Nanobody variants against a Bacteroidota PepSY-like protein

The site on this target, a beta-lactamase-inhibitor-like PepSY-like domain-containing protein from Bacteroidota, mixes carboxylates with aromatic and aliphatic side chains across its strands and loops. A binder has to cover the nonpolar surface while compensating any acidic groups that it takes away from water. Here the binder is a 126-residue nanobody, followed through a ranked series of variants. All structures and binding outcomes are computed rather than measured.

Target sequence: MKKISLIILLGVSTALTFSSFKTTIVKTSQHRRIEEVEYDTINFESTIVSGVKLGGPYGALLEKLGSPDSVRKEETPDAQNSDHFEIYLYGKDSFYVMDEIVSGFELKSTKFQLDNLGGLKVGDPIAKVKKMFPKSYKFRDIDEFNPSWITISVQFGSSDSFLEIYCENSKIKSITTVTDDEEEEE

Starting nanobody: QVQLVETGGGLVQPGGSLRLSCTASGFTFSSYAMNWVRQAPGKGLEWLSGISAFLGDTYYADSVKGRFTISRDNAKNTLYLQMNSLQPDDTAVYFCAKHKRIFPSRPHFISRFPYWGQGTQVTVSS

Numbering is sequential along each chain and follows no antibody scheme. Each round makes replacements in the working design, the best variant so far, and is judged against it.

1. Pro104 to Gly replaces a CDR3 proline resting on the target's Tyr96, Glu106 and Thr176. With glycine installed, the nanobody is predicted to be a better binder, and it becomes the working design. Gly104 only grazes those residues, and in the shifted pose the binder's Phe54 reaches target Ile87. Removing the ring probably lets the loop settle more comfortably against the strands.

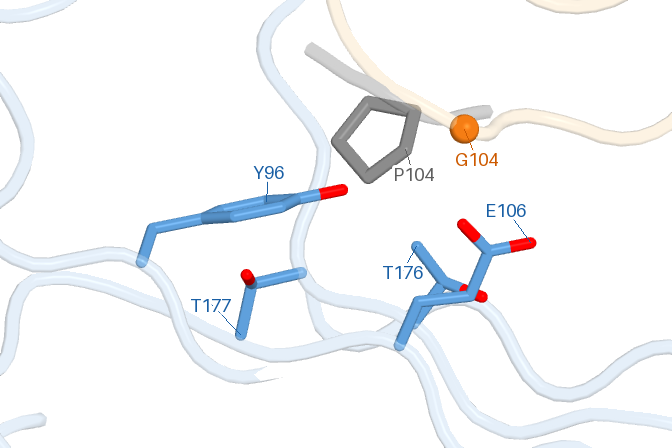
Pro104 to Gly, with the old side chain gray, the new residue orange, and target Tyr96, Glu106, Thr176 and Thr177 blue. The close-ups each come from a single predicted structure, whose polar contacts are dashed; the text goes by what most predictions agree on, which may be fewer bonds.

2. Ile102 to His comes with Tyr115 to Thr, both in CDR3. Ile102 touches target Pro77 and pairs its backbone with target Thr179, while Tyr115 has no consistent partner. The computed comparison is about even, so the working design stands. His102 preserves the backbone hydrogen bond, which may matter more here than the side chain does.

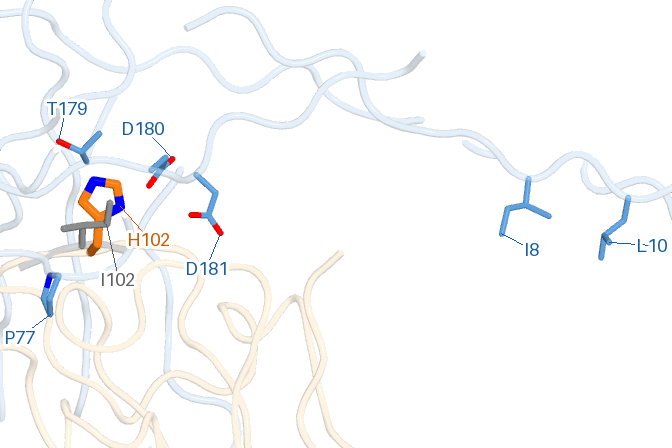
Ile102 to His, near target Pro77, Thr179, Asp180 and Asp181.

3. Ser105 to Tyr changes a CDR3 residue that hydrogen-bonds to target Glu164. The modelled complex is far less tight, and the replacement is dropped. No reliable pose emerges, so the new contacts are unknown. Plausibly a phenol ring cannot fit where the short serine meets the carboxylate.

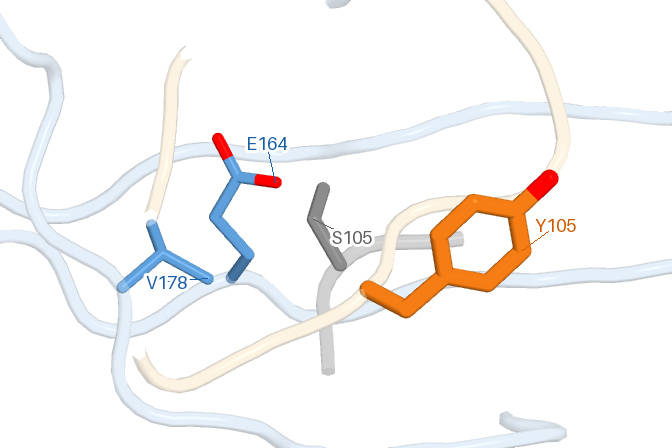
Ser105 to Tyr, with target Glu164 and Val178.

4. Phe109 to Ile replaces a CDR3 ring lying along the target loop of Asp141, Ile142 and Asp143. Predicted affinity stays about the same, and phenylalanine is retained. Ile109 contacts target Asp141 and Thr151, suggesting that a branched hydrophobic group can stand in for the ring.

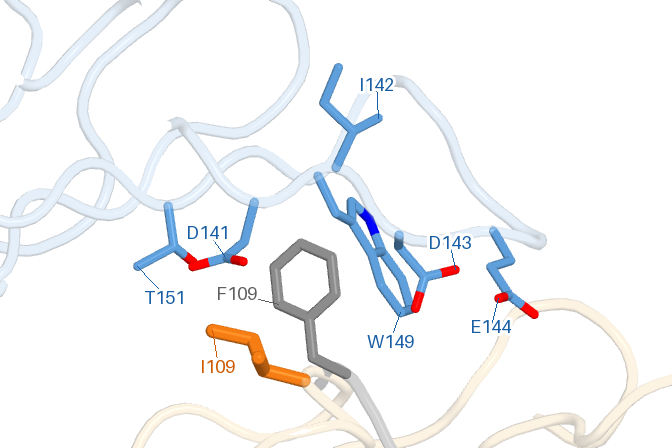
Phe109 to Ile, beside target Asp141, Ile142, Asp143, Trp149 and Thr151.

5. His108 to Gly removes a CDR3 imidazole that sits against target Thr151 and Tyr166. The replacement appears strongly favorable to predicted binding and joins the working design. Gly108 merely brushes target Asp143, but the pose adjusts so that the binder's Thr28, Trp47 and Phe103 meet target Glu75, Phe145 and Gln80, respectively. Despite its own contacts, the histidine may have been obstructing a better overall fit.

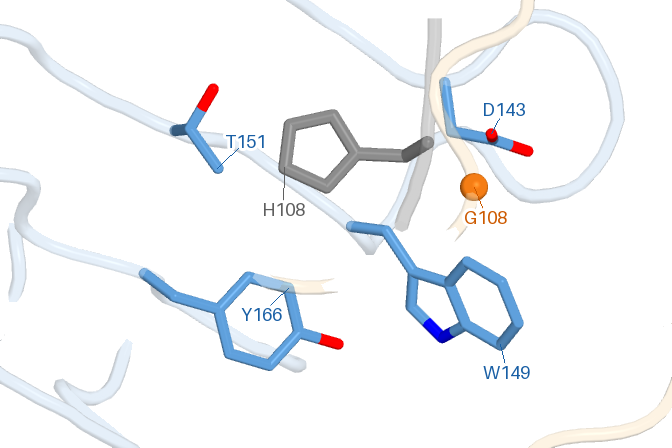
His108 to Gly, among target Asp143, Trp149, Thr151 and Tyr166.

6. Gly108 to Ile puts a branched side chain where glycine just reaches target Asp143. With isoleucine installed, the nanobody is expected to be a far poorer binder, so glycine stays. Ile108 lies against target Trp149 and Tyr166, while the binder's Thr28 loses its hold on target Glu75 and Asp78. Local hydrophobic contact seems to come at the expense of how the whole nanobody sits.

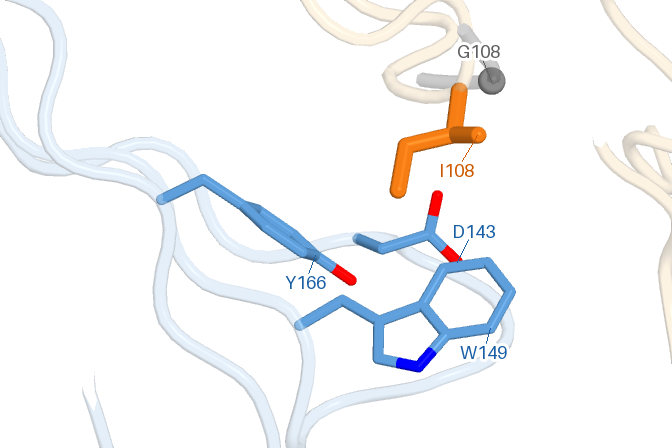
Gly108 to Ile, with target Asp143, Trp149 and Tyr166.

7. Gly104 to Met changes a residue whose backbone now hydrogen-bonds to target Tyr96. Against the working design, the computed result is far worse, and it is set aside. Methionine touches target Tyr96 and Glu106, but the hydrogen bond is gone. Since proline also ranks below glycine, this spot probably favors a close approach by the main chain.

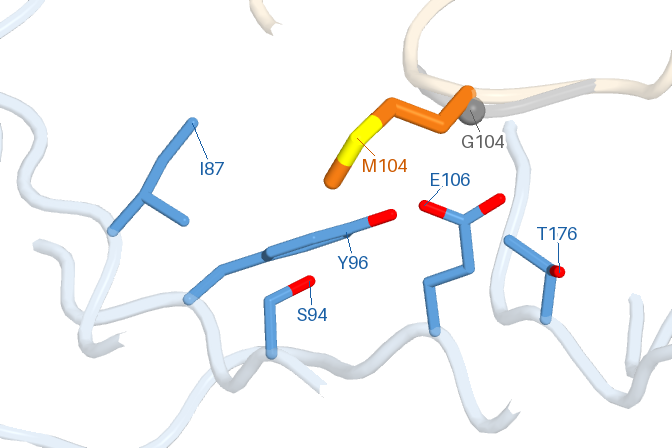
Gly104 to Met, near target Ile87, Ser94, Tyr96, Glu106 and Thr176.

8. Phe103 to Gly is paired with Pro107 to Gly in CDR3. Phe103 nestles among target Pro77, Gln80, Phe85, Tyr96, Met98, Val178 and Thr179, whereas Pro107 makes no lasting contact. The variant is predicted to bind far less tightly and is not kept. Gly103 retains only a glancing contact with target Tyr96. Uncovering this largely nonpolar patch is a likely cost, although a looser loop without Pro107 could contribute.

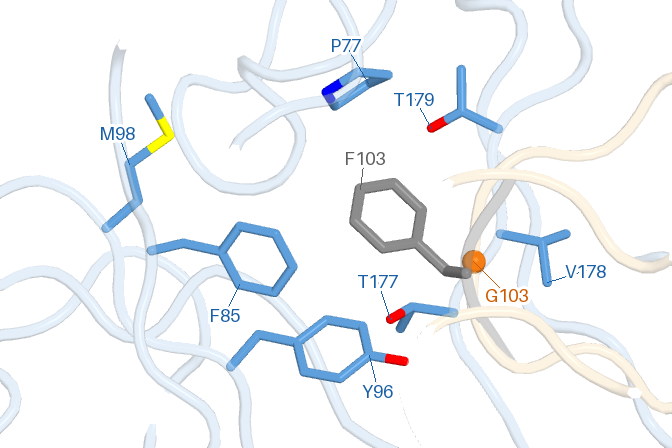
Phe103 to Gly, with target Pro77, Phe85, Tyr96, Met98, Val178 and Thr179.

9. Phe103 to Leu changes the same ring, together with Ser111 to Lys at a CDR3 position that skims target Asp141. Predicted affinity goes down, and neither is carried forward. Leu103 still reaches target Pro77, Tyr96 and Val178 but misses the rest of the patch, and Lys111 finds no stable partner. Reduced coverage may explain the loss, though the lysine's effect cannot be separated.

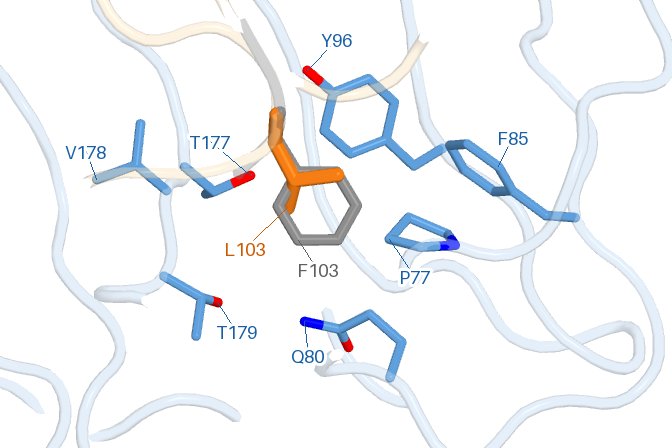
Phe103 to Leu, among target Pro77, Gln80, Phe85, Tyr96 and Val178.

10. Ser105 to His and Ser111 to Tyr replace the serines that bond to target Glu164 and skim target Asp141, respectively. The pair looks strongly unfavorable to modelled binding, and both serines stay. His105 still hydrogen-bonds to Glu164 and Tyr111 meets target Glu144, but the pose moves. Crowding at position 105 would agree with round 3, although either replacement could be responsible.

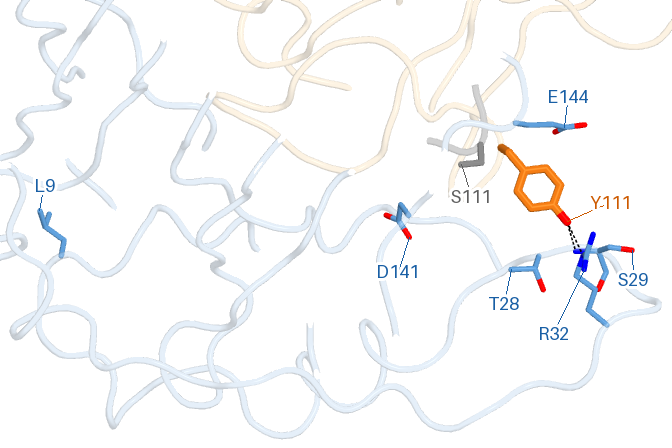
Ser111 to Tyr, with target residues including Asp141 and Glu144.

11. Arg101 to Gly removes a CDR3 side chain that forms salt bridges with target Glu164 and Asp180, hydrogen-bonds to Ser153 and lies across Val178. With glycine here, the nanobody is predicted to be a far weaker binder, so arginine remains. Gly101 makes only faint contact with the target from Val178 to Asp181. Arginine's reach and positive charge probably serve to tie the two carboxylates into one network.

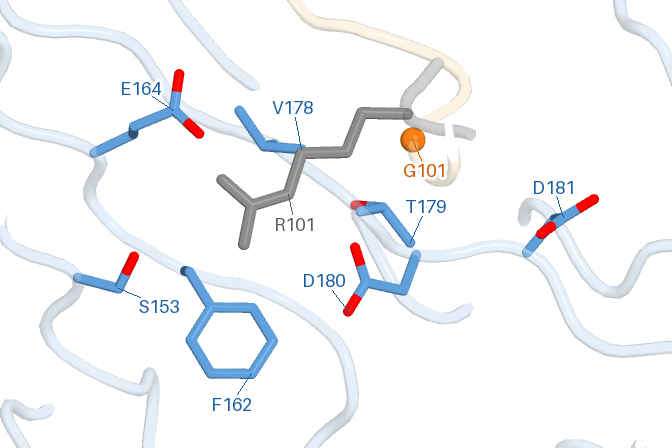
Arg101 to Gly, near target Ser153, Phe162, Glu164, Val178 and Asp180.

12. Phe113 to Gln changes a CDR3 residue with no persistent target contact. The computed comparison is roughly level, leaving the working design unchanged. Glutamine finds no partner either, so this side chain probably contributes little to the interface.

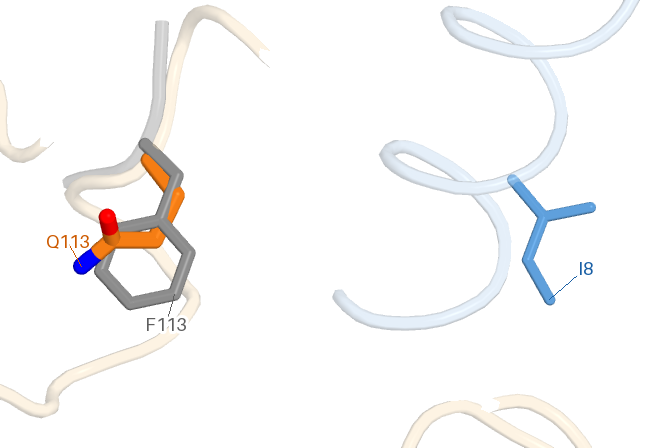
Phe113 to Gln, with target Ile8.

13. Phe27 to Leu in CDR1 accompanies Gly108 to Tyr; the old residues lightly touch target Asp78 and Asp143, respectively. The predicted complex is far less tight, and the pair is dropped. Leu27 has no regular contact, Tyr108 hardly reaches target Glu164, and the binder's Thr28 parts from target Glu75 and Asp78. Bulk at position 108 is the natural suspect, given histidine and isoleucine there, but Leu27 may share the cost.

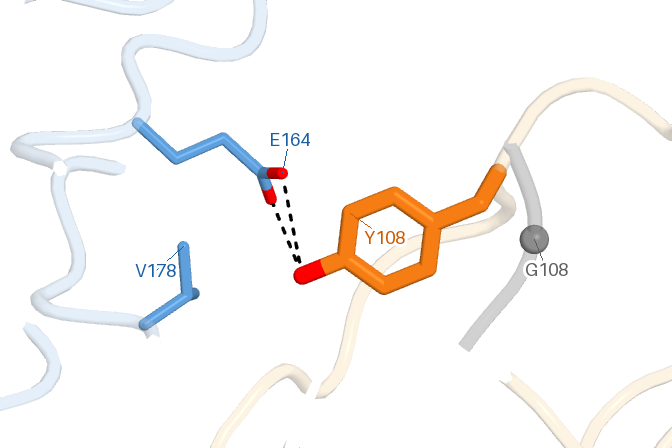
Gly108 to Tyr, with the old binder laid onto the new pose beside target Glu164 and Val178.

14. Ser31 to Gly in CDR1 comes with Pro114 to Asp in CDR3. The serine rests on target Pro77, and the proline grazes target Ile4. Predicted affinity goes up, and both enter the working design. Neither new residue makes much contact, but the binder's Phe54 now reaches target Pro77, and its Gly104 backbone hydrogen-bonds to target Thr176. Hydrogen bonds from binder Thr28 to target Asp78 are lost, as is the salt bridge from binder Lys100 to target Asp180. The benefit is probably indirect, through the shifted pose, and cannot be assigned to either replacement.

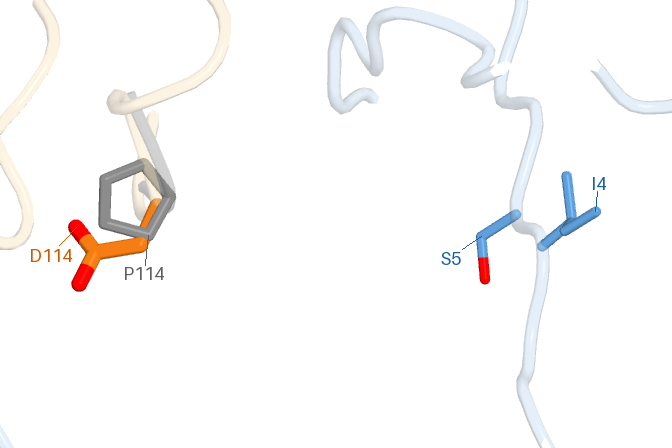
Pro114 to Asp, with target Ile4 and Ser5.

15. Tyr32 to Lys in CDR1 is combined with Arg106 to Lys in CDR3. The tyrosine hydrogen-bonds to target Asp181; the arginine lies on target Trp149 and Tyr166, bonding to the latter and, through its backbone, to target Glu164. The pair seems inconsequential for predicted binding and is not adopted. Lys32 forms a salt bridge with Asp181, and Lys106 keeps the arginine's contacts except the Tyr166 hydrogen bond. Each lysine apparently does much the same job as its predecessor.

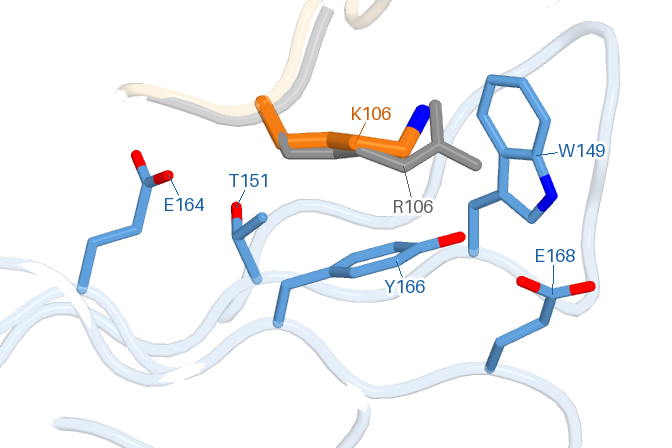
Arg106 to Lys, among target Trp149, Thr151, Glu164, Tyr166 and Glu168.

16. Ile102 to Val shortens a side chain that touches target Pro77 and Thr179. With valine installed, the nanobody is expected to be a roughly equivalent binder, and isoleucine stays. Val102 keeps both contacts and the backbone hydrogen bond to Thr179. As with histidine, this suggests a position that works mainly through its backbone.

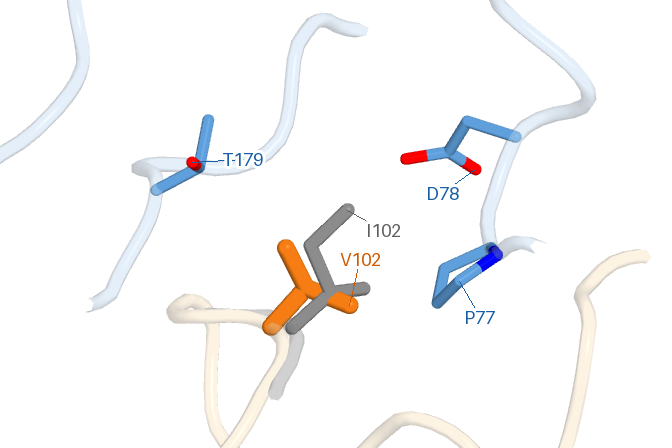
Ile102 to Val, beside target Pro77, Asp78 and Thr179.

The best design overall is the one from round 14, carrying Ser31 to Gly, Pro104 to Gly, His108 to Gly and Pro114 to Asp. Its predicted binding is far better than that of the start, and its interface is modelled with confidence.

Final nanobody: QVQLVETGGGLVQPGGSLRLSCTASGFTFSGYAMNWVRQAPGKGLEWLSGISAFLGDTYYADSVKGRFTISRDNAKNTLYLQMNSLQPDDTAVYFCAKHKRIFGSRPGFISRFDYWGQGTQVTVSS

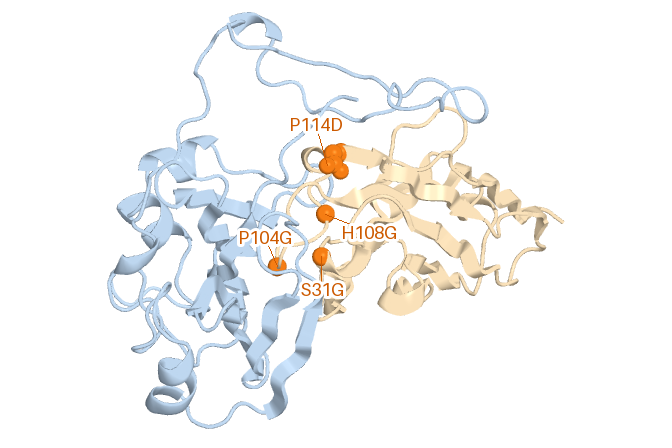
The whole final complex, with the target pale blue, the binder pale orange and the side chains that differ from the start as orange spheres.

For this target, the predictions favor an interface carried by CDR3. They call for the long, positive Arg101 between target Glu164 and Asp180, and a small hydrogen-bonding residue at binder position 105. An aromatic ring at 103 appears to suit the patch around target Phe85 and Tyr96, although that evidence comes from paired replacements. Binder position 109 accepts either phenylalanine or isoleucine, 106 either arginine or lysine, and 102 several side chains that preserve its backbone bond to target Thr179. The binder's Trp47, Phe54, Leu55, Asp57 and Arg112 add packing and salt bridges in the model, but their importance is untested.

The predictions also favor glycine at binder positions 104 and 108, probably because it lets the loop seat itself, and they favor Gly31 and Asp114 as a pair. They argue against stripping the side chains from 101 or 103, and against bulk at 104, 105 or 108, even where a larger residue makes contacts of its own.